Minibinder mutations against a halobacterial DUF2250 domain-containing protein

Target sequence: MVGQLAPLPADPVAYRILYHLDTVEGNYPRSMAGHLDAERKQVETLCEEMETAGLLERVESGTVKQRRIKAKKADEVRQHHTYYRLSRESDHLLRFLDERDGKKNVLQHLPDGQTIAKRLARGGPDYPRMTAEELAMDFEYVRHLYRALRRVGLVATDEGSTIKASERKLKSKDETHRKHTYYVTTAVAEELLRELEE

Starting binder, 90 residues: MKDEYEIELDKLLEELKGVTFEEVKEEFKKLSEQGQASVETFHALALAIAEGKVSEEEAEELIRKYFPGWAFFIITMVYEVYFYIKKKEQ

Backbone model:
């Protein structure tokens, strides 16, 4: 079956690639993997599949001279890299996701997005490793999913430690030496969750 | 004033008005067998929903049947266009 799209789950890393390229005009997979803290092979594969699906397009480095295209890192100077940018379709898709209807679409159709949002709304602030343990999910998947939900405005980080100590979940033994980013639902997410329950 | 994307989208939607839901289903099957995506086919599906020729649930089932791994992104593209159409009808 030549040219068939791989059965790709709604991978939160794919979603994060779109938003990364929304902030820079072009980048190559190895650089994106570093910025997203994602596996290089995963990002390489996703970019190829996303190009086939029409979400990304290649940038010919000799024909695009824009200051927002990421420069190669020093340790990558001798490597040939394929640069990608958002297609017009993806640019408009991201603009839709900035709207309330688009955010509702994410809650309805992004796998596990509604589950995470409901958990935070009902159970209070949580962090990705605890969520992954309690839901028996892969930690890397949950970590990327939280960041994807943050980018669309459905969750937010607790940057100021406004969460009281009594409201924080206790760390497990294997996490006592780690820092964790706590997340909460946003007001718009809470509104949308109520609408979806009707 | 419409931008260039909206002008091109409006022209495509006018060209797609004659497309039936049965034709969309046939194209989904063909694309799945070829491992290809078609923005025009997804727009035709959005138009079919907006015209009441297919329910949202049935359209979503079609997408999941033929593009299970990409369903979220295709559903999102379909609803982007669907809501664009609905805004114009106001």

The site on this DUF2250 domain-containing protein from Halobacteria was mostly helical. Its hydrophobic residues included Leu18, Met50, Ala53, Leu55, Leu93 and Phe96, while Arg88, Glu89, His92, Asn105 and His109 offered polar partners. The starting binder met it largely through helix 5 and the preceding loop.

All structures here, and every gain, loss or tie, were estimated by computation rather than measured. Each binder mutant was made from the baseline, the best design up to that point, and compared with it.

1. The p.Thr76Val mutant was far less likely to bind, by the model. In binder helix 5, Thr76 had rested against target Leu93, Phe96 and Leu97 and hydrogen-bonded to Asn105. The mutant could not be placed reliably. Valine has nearly the same shape but no hydroxyl, which suggested that the hydrogen bond mattered.

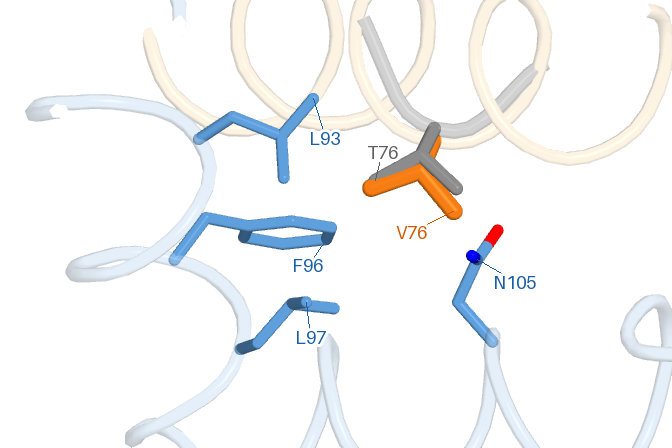
The p.Thr76Val mutation overlaid on the baseline pose, with the old side chain gray, the new one orange, and target Leu93, Phe96, Leu97 and Asn105 blue. The close-ups each come from a single predicted structure, whose polar contacts are dashed; the discussion ignores those that don't recur across predictions.

2. Together, p.Glu4Gln, p.Val39His and p.Ile75His came out far behind in the prediction. Binder Glu4 had only grazed target Arg88, whereas Val39 in helix 3 and Ile75 in helix 5 had packed against target Glu89 and His109, respectively. Polar rings may have fitted poorly in place of branched hydrocarbons, but no dependable pose was available to check.

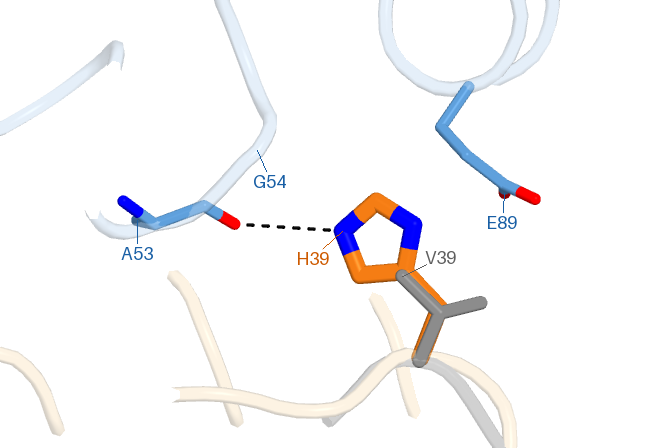
The p.Val39His mutation with target Ala53, Gly54 and Glu89.

3. With p.Arg64Pro and p.Gly69Leu, the model judged binding far less likely and found no convincing arrangement. Proline could not replace the hydrogen bond from binder Arg64 to target His109 and may have disrupted helix 4. Leucine may also have crowded the binder loop where Gly69 had skimmed target Pro7 through Ala10.

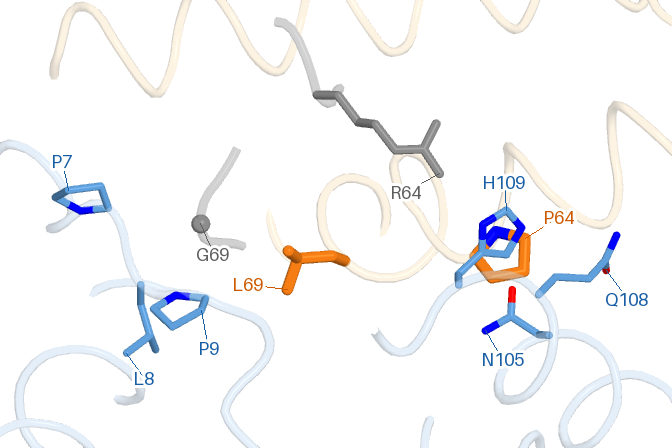
The p.Gly69Leu and p.Arg64Pro mutations overlaid on the baseline pose, with target Pro7, Leu8, Pro9 and His109.

4. Pairing p.Glu8Arg with p.Ile75Asn left the mutant far behind in the prediction, its placement uncertain. Glu8 in binder helix 1 had formed a salt bridge with target Arg88, so arginine plausibly turned attraction into repulsion. Asparagine also offered less hydrophobic surface to target His109.

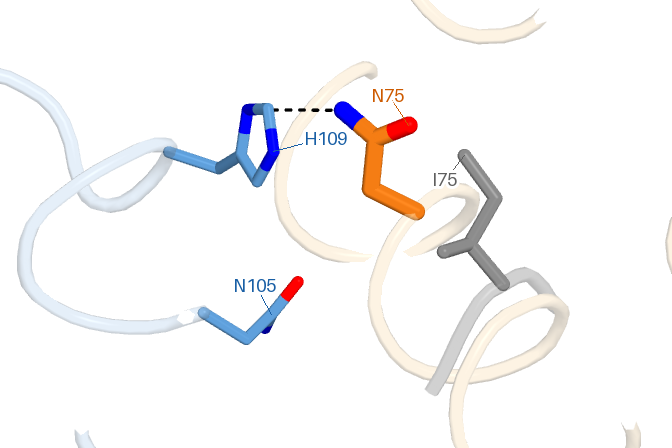
The p.Ile75Asn mutation with target Asn105 and His109.

5. The mutant carrying p.Ala37Phe and p.Glu80Met came out ahead in the prediction and became the baseline. Binder loop residue 37 still lay against target Ala53, and helix 5 residue 80 against target His92 and Phe96. Extra nonpolar surface at either position may have outweighed a lost hydrogen bond from binder Trp70 to the target Ala6 backbone.

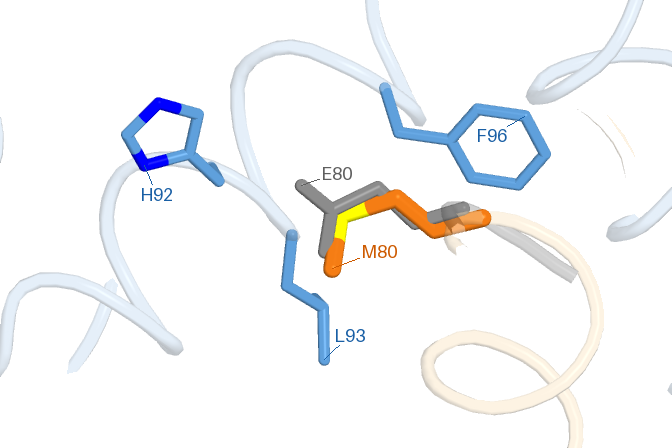
The p.Glu80Met mutation with target His92, Leu93 and Phe96.

6. Combining p.Tyr5Lys, p.Phe73Met and p.Ile75Gln made binding far less likely, by the model. Binder Tyr5 had leaned on target Arg88 and His92, and binder Phe73 on target Leu8, Leu18 and Leu93. Losing these rings, or the isoleucine beside target His109, could have been responsible; no trustworthy pose emerged.

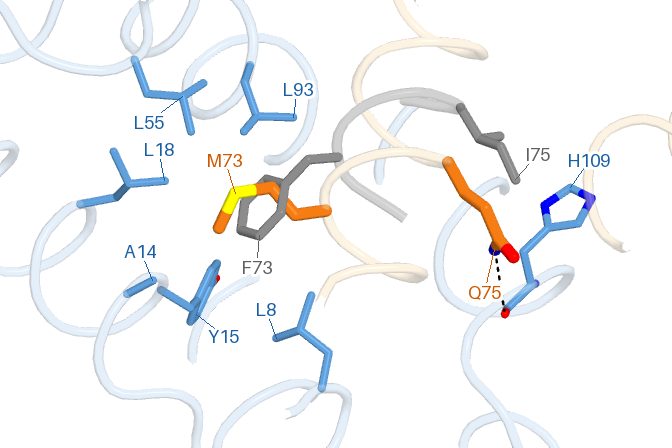
The p.Phe73Met and p.Ile75Gln mutations with target Leu8, Leu18, Leu93 and His109.

7. The prediction put p.Tyr5Phe, p.Phe72Lys and p.Phe73Tyr together far behind, without a settled pose. Binder residue 5 lost its hydroxyl, while helix 5 gained a charge where it had met target Val106 and a hydroxyl where it had met target leucines. Burying those polar groups was probably costly.

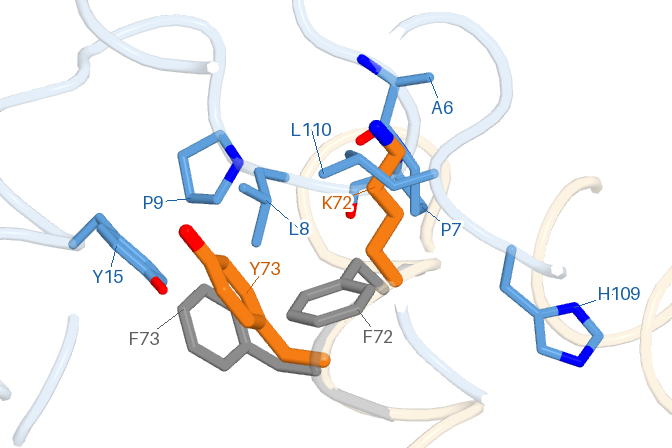
The p.Phe73Tyr and p.Phe72Lys mutations overlaid on the baseline pose, with target Leu8, Tyr15, His109 and Leu110.

8. A mutant with p.Tyr5Thr, p.Gly69Tyr and p.Tyr79Ser was far less likely to bind, by the model. It removed rings that had covered target Arg88, His92 and Phe96, and added bulk near target Pro7 through Pro9. Lost packing and crowding were both plausible, as its position remained unresolved.

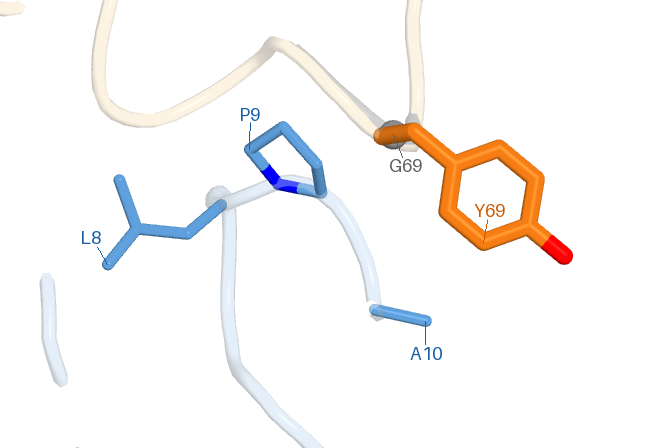
The p.Gly69Tyr mutation overlaid on the baseline pose, with target Leu8, Pro9 and Ala10.

9. On its own, p.Glu8Leu came out behind in the prediction. The salt bridge to target Arg88 gave way to a faint touch, suggesting that the negative charge at this helix 1 position was useful.

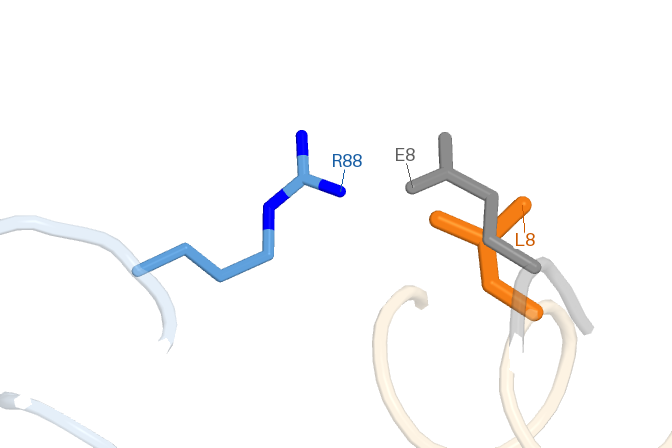
The p.Glu8Leu mutation with target Arg88.

10. With p.Asp3Gln and p.Met77Phe, the mutant fell far behind in the prediction. Binder residue 3 lost its marginal contact with target His92. In helix 5, Met77 had brushed target Leu55 and Leu93, whereas phenylalanine pressed against target Glu89, perhaps an awkward neighbour for a rigid, nonpolar ring.

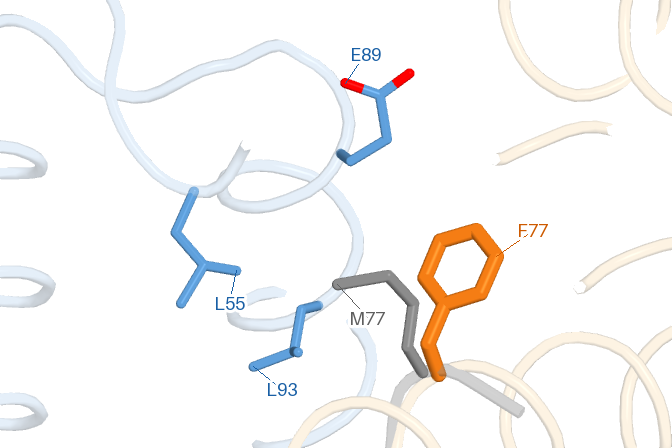
The p.Met77Phe mutation with target Leu55, Glu89 and Leu93.

11. The p.Tyr79Gln mutant was about as likely to bind as the baseline, by the model, and was not kept. Glutamine lay against target Phe96 as tyrosine had, so this helix 5 contact apparently did not require an aromatic ring.

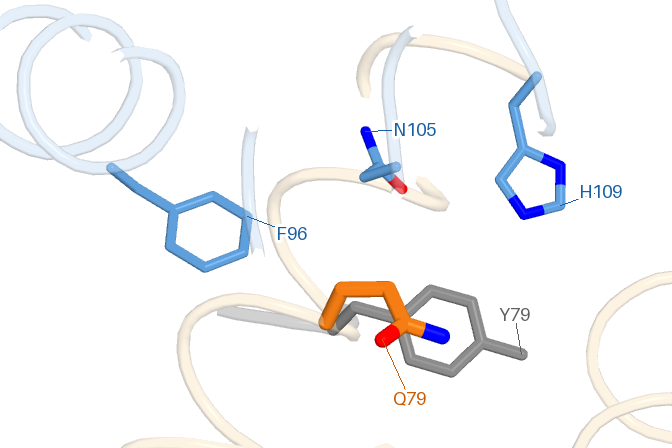
The p.Tyr79Gln mutation with target Phe96, Asn105 and His109.

12. Introducing p.Ser32His made binding more likely, by the model, and the mutation was carried forward. Serine in binder helix 2 had made no lasting contact, but the longer histidine reached target Met1. Binder Tyr5 and Met77 also gained packing against target Glu89, with Tyr5 adding a hydrogen bond, so the benefit may have been partly indirect.

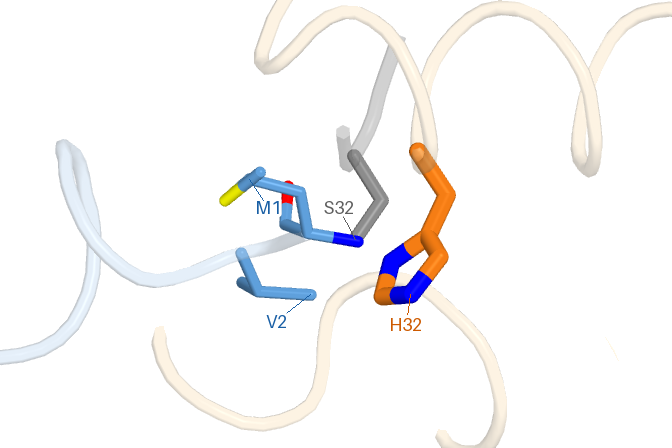
The p.Ser32His mutation with target Met1 and Val2.

13. The combination of p.His32Leu and p.Phe72Gln came out far behind in the prediction. Binder residue 32 left target Met1 and merely grazed Val2. Binder Phe72 had spanned target Tyr15, Val106, His109 and Leu110, but glutamine retained only Leu110, probably covering this largely hydrophobic patch poorly. Elsewhere, binder Tyr79 moved off target Phe96 toward Asn105 and His109.

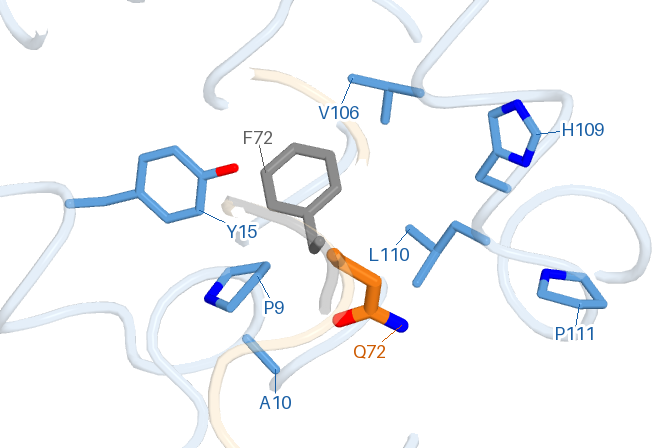
The p.Phe72Gln mutation with target Tyr15, Val106, His109 and Leu110.

14. Together, p.Trp70Phe, p.Thr76Ser and p.Met77Gln came out far ahead in the prediction, giving a new baseline. The smaller ring at binder loop position 70 kept target Glu49, Met50, Ala53 and Leu55 while releasing Leu5 and Pro9. Binder Ser76 shed threonine's packing but preserved the hydrogen bond to target Asn105. Binder Gln77 lay against target Glu89 and Leu93, possibly suiting that mixed surface better than methionine. Binder Phe37 and Phe73 also gained contact with target Thr52 and Asp11, respectively. No mutation could be credited individually.

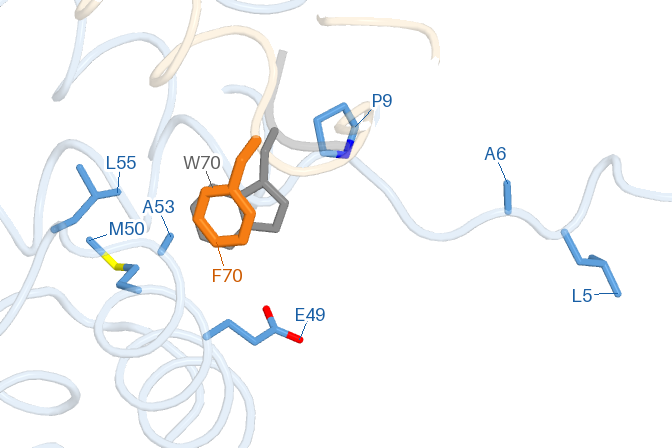
The p.Trp70Phe mutation with target Leu5, Pro9, Glu49, Met50, Ala53 and Leu55.

15. With p.Glu60Asp, p.Phe70Leu and p.Gln77Glu, binding was far less likely, by the model. The shorter Asp60 in binder helix 4 lost a hydrogen bond to target His109, as did binder Arg64. Leucine scarcely reached target Glu49 and Ala53, and binder Glu77 made little contact with target Glu89 and Leu93, perhaps because the acids repelled each other.

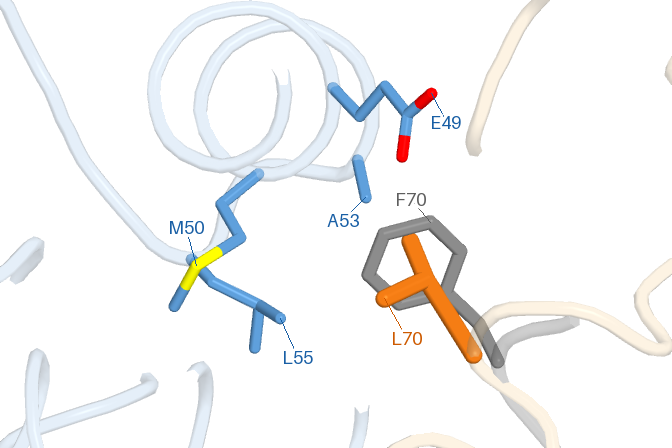
The p.Phe70Leu mutation with target Glu49, Met50, Ala53 and Leu55.

16. The p.Tyr5Arg and p.Val39Leu pair finished far behind in the prediction. Binder Leu39 maintained contact with target Glu89, but binder residue 5 lost target Arg88 and Glu89, including its hydrogen bond to the latter, and kept only His92. A positive charge near target Arg88 may have been a poor substitute for the ring.

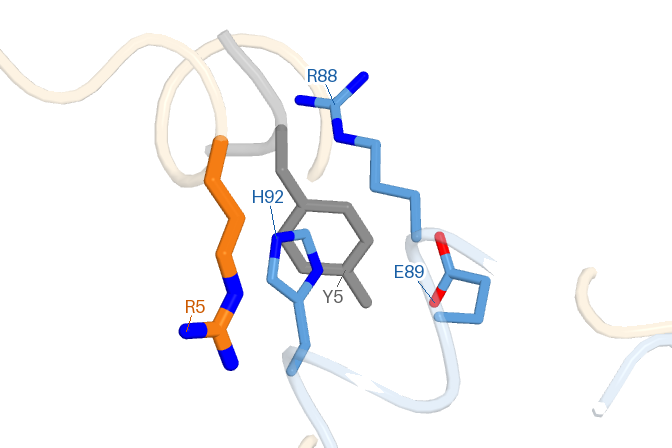
The p.Tyr5Arg mutation with target Arg88, Glu89 and His92.

17. The mutant with p.Val39Phe and p.Phe83Tyr was far less likely to bind, by the model. Tyr83 in binder helix 5 still met target Phe96 and Asp101, while binder Phe39 reached target Gly54 as well as Glu89. The binder shifted, possibly to accommodate the added bulk, and its Asp3 and Tyr5 lost hydrogen bonds to target His92 and Glu89.

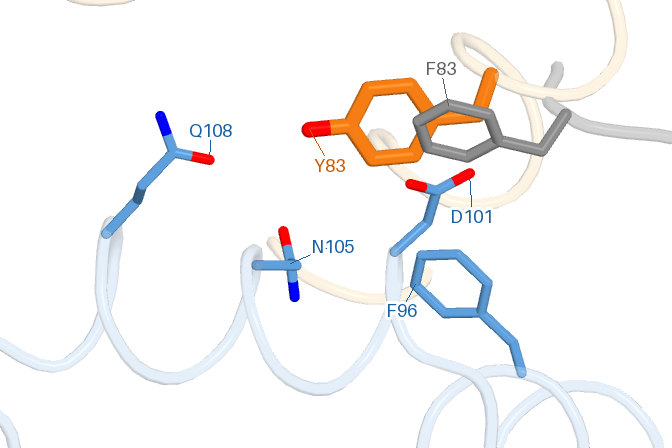
The p.Phe83Tyr mutation with target Phe96, Asp101, Asn105 and Gln108.

The best design overall was mutant 14, which carried p.Ser32His, p.Ala37Phe, p.Trp70Phe, p.Thr76Ser, p.Met77Gln and p.Glu80Met. It came out far ahead of the starting binder in the prediction, with a confidently modelled interface.

Final binder sequence: MKDEYEIELDKLLEELKGVTFEEVKEEFKKLHEQGQFSVETFHALALAIAEGKVSEEEAEELIRKYFPGFAFFIISQVYMVYFYIKKKEQ

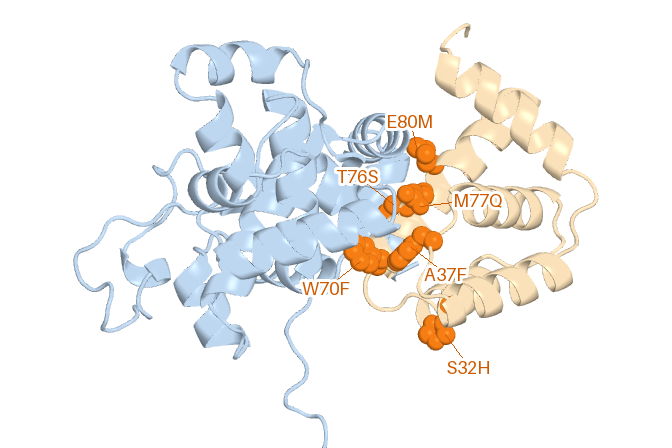
The whole final complex, with the target pale blue, the binder pale orange and side chains that differ from the start as orange spheres.

Against this target, the predictions favored an aromatic core on binder helix 5 and the preceding loop: Phe70 against target Met50, Ala53 and Leu55, Phe72 against target Val106, His109 and Leu110, and Phe73 against target Ala14, Tyr15 and Leu18. Further along the helix, they favored a small hydroxyl side chain at 76 for target Asn105 and flexible, uncharged residues at 77 and 80. Position 79 accepted tyrosine or glutamine.

Around that core, they favored an acid at binder position 8 for target Arg88 and histidine at 32, both supported by single mutations. Evidence for the core rings, for positions 77 and 80, and for binder Tyr5, Phe37, a compact Val39, and Glu60, Arg64 and Ile75 around target His109 came only from combined mutations. With that caveat, the changes to avoid were polar replacements at binder positions 72 and 75, loss of the rings at 5, 70 and 73, bulk at 39 and 69, an acid or phenylalanine at 77, and proline in helix 4.